Changes to an antibody Fv against a PadR domain protein

The target was the transcription regulator PadR N-terminal domain-containing protein from a Micrarchaeota archaeon.

Target sequence, possibly one domain of the protein: MRKTTKPFKRLKRHLTSENLWLPIMSIIRKDGEAYAYALPDEMERRFGFKCSRVMVYIVLHMLEGQKLIKSAEKGRRKYYRLTKDGSDTLDAAKQYLKMLSSSL

Starting Fv, numbered sequentially along each chain: VH: QVQLVESGGGVVQPGRSLRLSCAASGFTSGLYSEHWVRQAPGKGLEWVAVMFEKFGHIDYVDSVKGRFTISRDNSKNTLYLQMNRLRAEDTAVYYCARIVLGLIRIGDETVPPGNEVWGQGTTVTVSS VL: DIQMTQSPSSLSASVGDRVTITCRASQGIDNHLGWYQQKPGKAPKRLIYAASYLDSGVPSRFSGSGSGTEFTLTISSVQPEDFVTYYCLQNYDTLGTFGGGTKVEIK

The predicted pose of the binder on its target:
Amino acid sequence: MRKTTKPFKRLKRHLTSENLWLPIMSIIRKDGEAYAYALPDEMERRFGFKCSRVMVYIVLHMLEGQKLIKSAEKGRRKYYRLTKDGSDTLDAAKQYLKMLSSSL
Amino acid sequence: QVQLVESGGGVVQPGRSLRLSCAASGFTSGLYSEHWVRQAPGKGLEWVAVMFEKFGHIDYVDSVKGRFTISRDNSKNTLYLQMNRLRAEDTAVYYCARIVLGLIRIGDETVPPGNEVWGQGTTVTVSS
Amino acid sequence: DIQMTQSPSSLSASVGDRVTITCRASQGIDNHLGWYQQKPGKAPKRLIYAASYLDSGVPSRFSGSGSGTEFTLTISSVQPEDFVTYYCLQNYDTLGTFGGGTKVEIK
């Protein structure tokens, strides 16, 4: 492939910036917990894409509402951990992506 | 039905303090960010302060850091801007704003449209 | 710190003219850009969000385009009520940044 094409850019967008829950939940689980403010920088460092901190905050709120993550405050900081359902969801997503890759 | 009302503006001498209030009514539960925006006479708009209370995130434009403090009183559903050591260049109309945070899908993109509510503004004049 | 450079600072137009206003961001902001209208003595009113989507109740003569660093507001046929000031705003950061504004004046 010569370089990035429109279909491939769309795929990457859908797997990262349009599904921020994947990189967010991956970071939270790998680290045990994650500081909400730090997540955009960690996502850029680990996954190589920039994201809006506002978007990260919205996604965290939605994940908490779906009971896939839970929060605790330590002083003025908001930290998150995966719930059991959150961890199971991330595992299911990883299995699904592996299966799709095998079928291509 | 949703409304923001600012108060607390006035005329003060340089070096003095004022506290602006922004009373909110008619809002449902949800995720919001809260803001102060100002406009000097004959000038453009400047975003002064933001609060994402759920996440403990507060930020300020550089020219007011250390002098202004954004806060809220949840029991009164009121946002505040404490302005200390006021300067002539702080003279402006101050607006509060609240942005509803959410995601919608539009075409191939998922974006935060954010419904916005603005107050009417309160005037601060700093002159000797 | 994201800076927004808006141009022109003012322009003159007649009713019915096509008006174009541009903003350039100092870094990529995806489509996290809004366009605002401000009438004298009033709070700003959002016209466009996410670079290209009309807010509720905004006339279809307004349109937005662009992504990344360069953005355009177009008024296809300026009406008498449109001779006011316009601002772009980046909302990629938690603290937004307005452009310098564009005053649209009647010729």

All structures and binding outcomes here were computational predictions, and none was measured.

Trial 1. Heavy L31F and light Y92W together outperformed the starting Fv in silico, and the result became the working design. In CDR-H1, phenylalanine kept the leucine's contacts with target I58 and H61 and also reached Y57. In CDR-L3, tryptophan kept the backbone hydrogen bond and packing with target S52 while spreading onto K50 and C51. Other contacts shifted too, with heavy L103 leaving target M55 and I58, and heavy I104 meeting that I58. The larger aromatics probably covered more surface, but neither change could be credited alone.

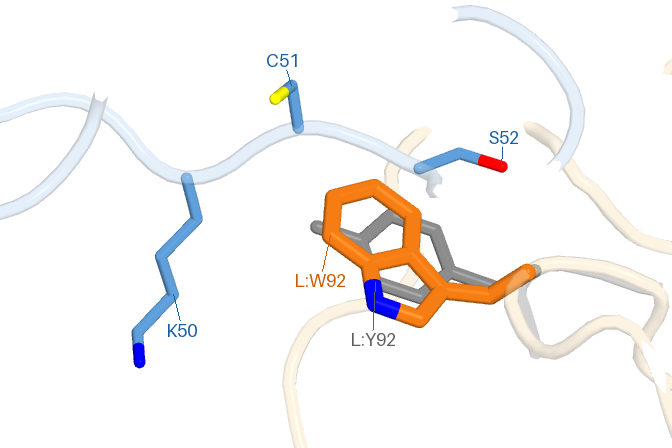
Light Y92W, with the old side chain in gray, the new one in orange, and target K50, C51 and S52 in blue. Dashes in these pictures mark polar contacts in a single prediction; some don't hold up in repeat predictions, and the text doesn't count them.

Trial 2. Heavy F55D underperformed the working design by a wide margin. This CDR-H2 phenylalanine had rested against target Y57, L60 and Y80. The aspartate variant could not be placed reliably on the target, so its contacts were unknown. A small, charged side chain was presumably a poor substitute for a ring on that largely nonpolar patch.

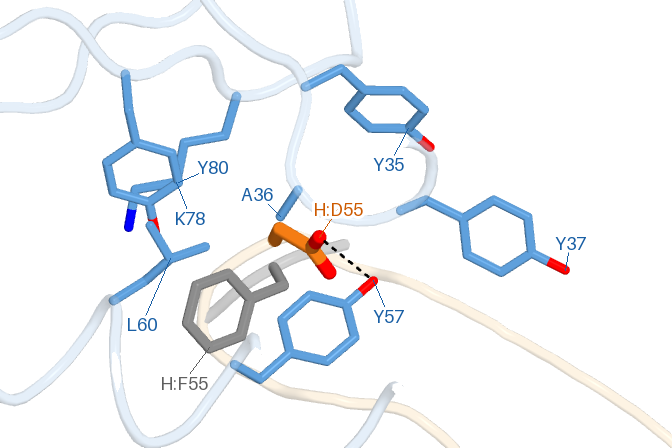
Heavy F55D, shown with target residues including Y57, L60 and Y80.

Trial 3. Pairing heavy L103G with light D93L gave a design that underperformed in silico. Glycine gave up the CDR-H3 leucine's contact with target M62, while light position 93 only grazed target V54 with either side chain. Lost packing or a more flexible loop may have been responsible, though the two changes were not separated.

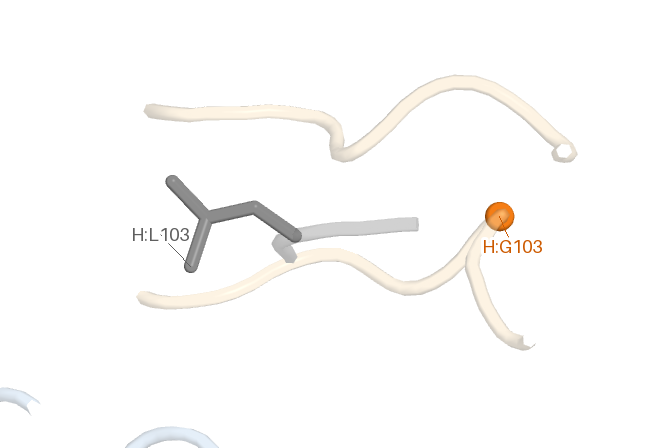
Heavy L103G, with the old binder laid onto the new pose.

Trial 4. Heavy F31L, a reversion, was combined with heavy L103I, and the pair underperformed. Leucine at heavy 31 still touched target I58 and H61 but no longer reached Y57. Isoleucine at heavy 103 met target M62 as the leucine had. The missing aromatic contact was a plausible cost, but the branched isoleucine could also have contributed.

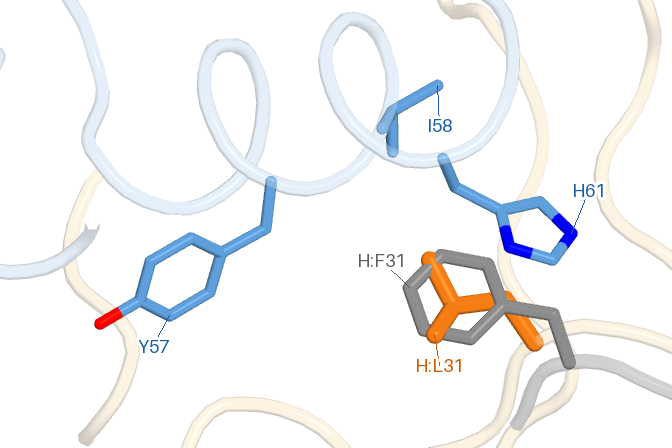
Heavy F31L beside target Y57, I58 and H61.

Trial 5. Heavy I104V came out about level with the working design and was not kept. The CDR-H3 isoleucine had touched target I58 and M62, whereas valine, one carbon smaller, reached only I58. The contact from this position to M62 apparently mattered little.

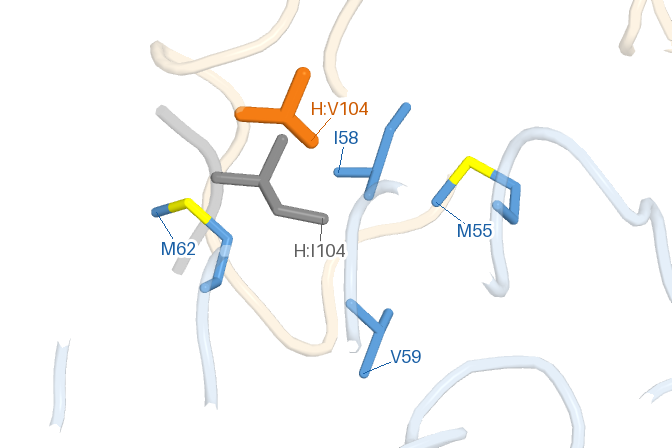
Heavy I104V near target M55, I58, V59 and M62.

Trial 6. Heavy I104T roughly matched the working design, which stayed as it was. The more polar threonine made no lasting contact with the target, giving up both I58 and M62, and some packing elsewhere disappeared too. The contacts did not explain the unchanged result, which suggested that heavy 104 carried little of the interface.

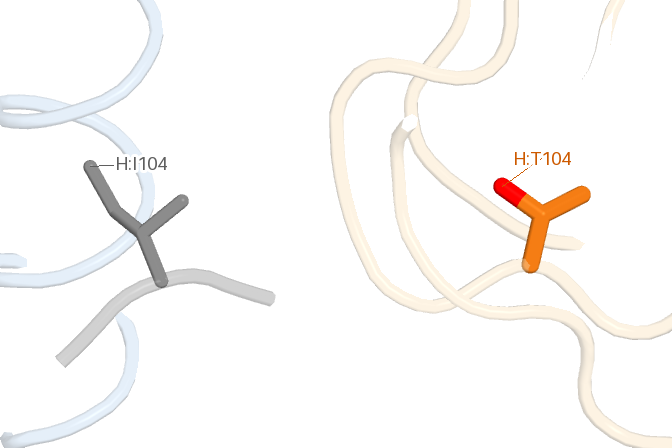
Heavy I104T, with the earlier binder superimposed on the new pose.

Trial 7. With heavy L101D, the design underperformed in silico. Aspartate lay against target I58 just as the CDR-H3 leucine had, although heavy E109 lost its contact with target E18. The likely problem was the cost of stripping water from a carboxylate to set it beside a hydrocarbon side chain.

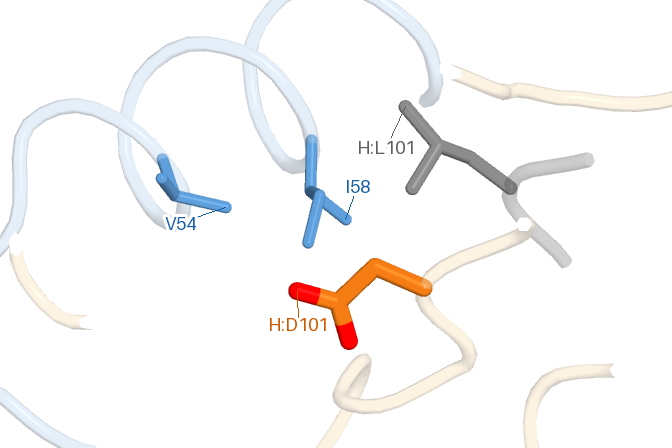
Heavy L101D next to target V54 and I58.

Trial 8. Heavy K54R and heavy I58H jointly underperformed the working design. The CDR-H2 lysine had packed against and hydrogen bonded to target H61, formed a salt bridge with E64, and made a backbone hydrogen bond to K78. Arginine retained only the salt bridge and brought its positive charge close to that of target K78. Heavy 58 had no stable target contact in either form, so arginine looked the likelier cause, although an indirect effect of the histidine remained possible.

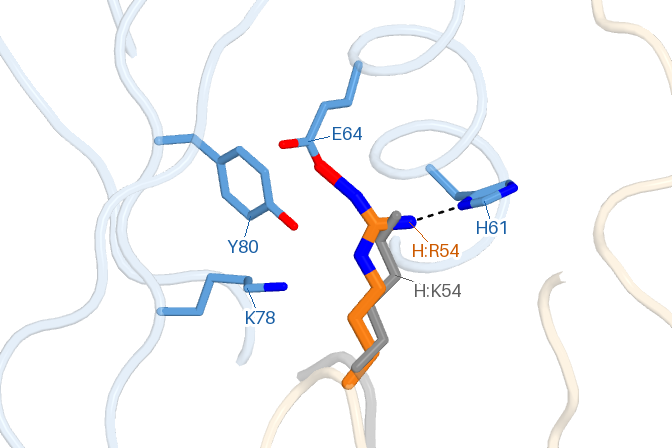
Heavy K54R among target H61, E64, K78 and Y80.

Trial 9. Heavy F31Y underperformed in silico. Phenylalanine had contacted target Y57, I58 and H61, but tyrosine held on to H61 alone. The added hydroxyl may have needed extra room or access to water, shifting the ring away from the other two residues.

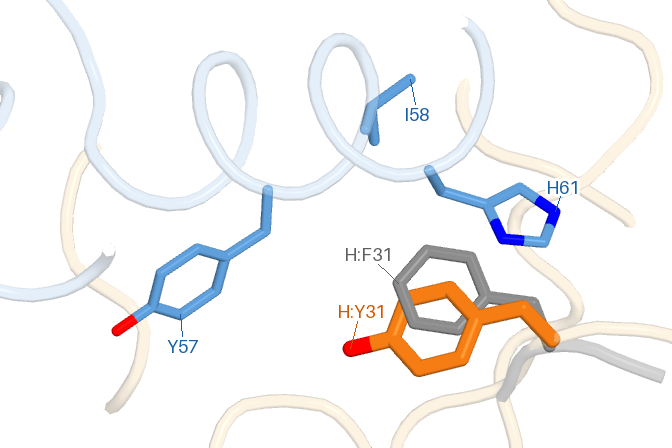
Heavy F31Y with target Y57, I58 and H61.

Trial 10. The variant carrying heavy K54H underperformed. Histidine kept the backbone hydrogen bond to target K78 and hydrogen bonded to E64 and K78, but the salt bridge and the contacts with target H61 were gone. Bonds from a shorter, mostly neutral side chain seemed not to make up for lysine's reach and charge.

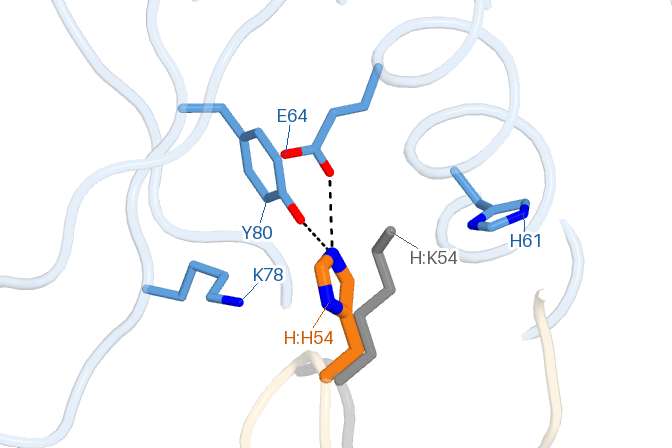
Heavy K54H alongside target H61, E64, K78 and Y80.

Trial 11. Heavy K54V underperformed the working design in silico. Of the lysine's interactions, only the backbone hydrogen bond to target K78 survived. All three replacements tried here had lost target H61, which suggested that lysine's advantage lay in engaging H61 and E64 at once.

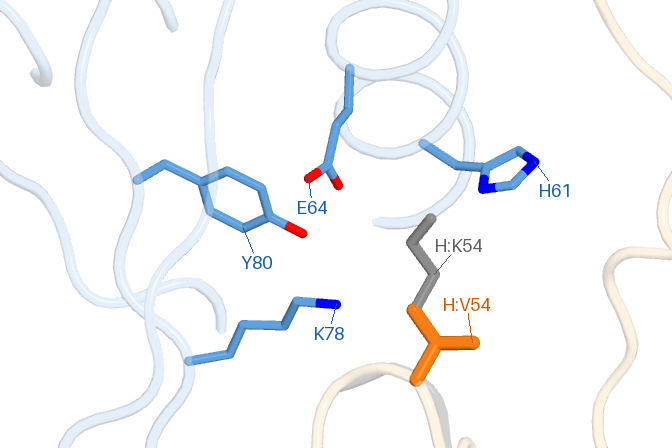
Heavy K54V, drawn with target H61, E64, K78 and Y80.

Trial 12. Heavy E109R outperformed the working design and was carried forward. The CDR-H3 glutamate had sat against target E18, acid beside acid. Arginine formed a salt bridge there instead, although it also lay against the positively charged target R13. Meanwhile, heavy D108 gained a salt bridge with target R10, and heavy L103 returned to target M55 and I58 as heavy I104 left the latter. Better charge pairing and the resettled loop probably outweighed any repulsion.

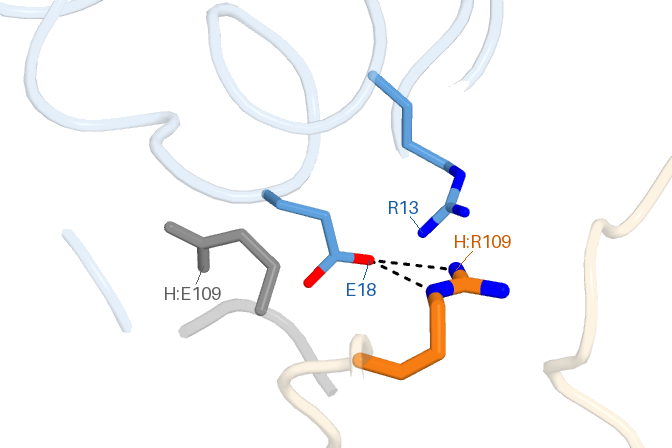
Heavy E109R with target R13 and E18, the old binder overlaid on the new pose.

Trial 13. Heavy L103I, now on its own, underperformed in silico. Leucine had been nestled against target M55, I58 and M62, while isoleucine made no consistent contact. Further along the loop, heavy D108 lost its salt bridges with target R10 and R13, and heavy T110 lost its backbone hydrogen bond to target E18. Branching next to the backbone may have disturbed the fit of much of CDR-H3.

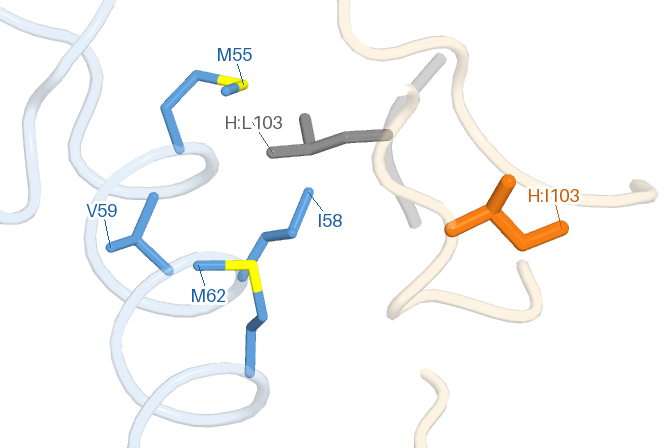
Heavy L103I near target M55, I58, V59 and M62.

Trial 14. Together, heavy F31W and heavy H57S underperformed severely. Tryptophan touched the same target residues as phenylalanine: Y57, I58 and H61. In CDR-H2, serine kept the histidine's hydrogen bond and packing with target Y57 but lost Y37. Heavy L103 also lost target M55, and heavy D108 its salt bridge with target R10. These differences did not clearly account for so large a drop, and neither change could be blamed alone.

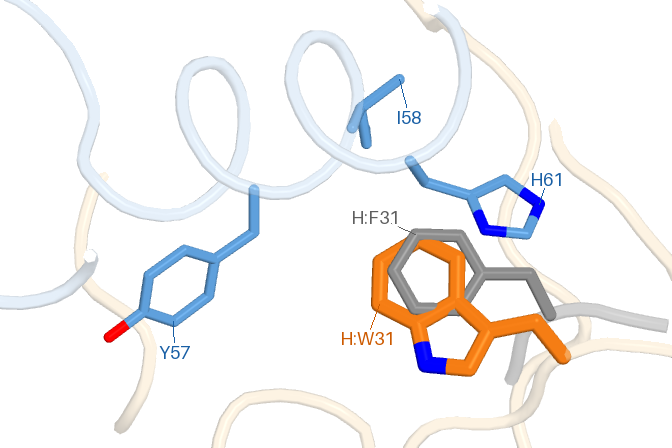
Heavy F31W beside target Y57, I58 and H61.

Trial 15. Heavy P112I outperformed the working design in silico and was kept. The CDR-H3 proline had touched only target M55, whereas isoleucine reached both M55 and I58. Fuller coverage of this hydrophobic patch was the likely benefit, perhaps helped by a less constrained backbone.

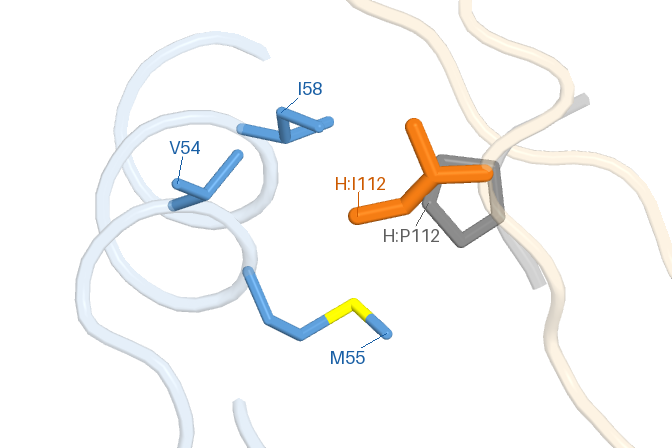
Heavy P112I next to target V54, M55 and I58.

The best design overall came from trial 15 and carried heavy L31F, E109R and P112I with light Y92W. It far outperformed the starting Fv in silico, and its interface was predicted with confidence.

Final sequence: VH: QVQLVESGGGVVQPGRSLRLSCAASGFTSGFYSEHWVRQAPGKGLEWVAVMFEKFGHIDYVDSVKGRFTISRDNSKNTLYLQMNRLRAEDTAVYYCARIVLGLIRIGDRTVIPGNEVWGQGTTVTVSS VL: DIQMTQSPSSLSASVGDRVTITCRASQGIDNHLGWYQQKPGKAPKRLIYAASYLDSGVPSRFSGSGSGTEFTLTISSVQPEDFVTYYCLQNWDTLGTFGGGTKVEIK

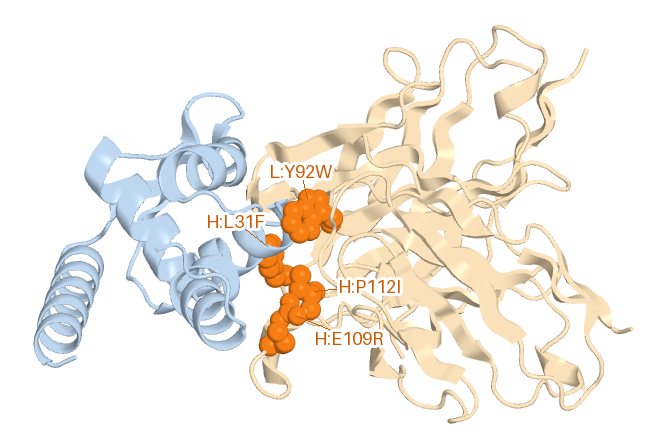
The final complex, with the target in pale blue, the binder in pale orange, and side chains that differ from the start as orange spheres.

The predictions favored well-fitted nonpolar side chains along the target helix spanning V54 to M62. That meant phenylalanine at heavy 31 and 55, leucine at heavy 101 and 103, and isoleucine at heavy 112. Heavy F52, heavy H57 and light W92 added ring contacts around this core, though none was tested alone. At the edges, the models preferred complementary charges: heavy K54 for target E64 and nearby H61, and heavy R109 for target E18, with the unchanged heavy D108 facing target R10 and R13.

The predictions argued against aspartate on the hydrophobic patches, especially at heavy 55, and against an acid facing target E18. Even close substitutes, such as tyrosine at heavy 31 or isoleucine at heavy 103, were disfavored, and only heavy 104 took replacements with little effect. At the core positions, the predicted interface needed the right shape as well as the right chemistry.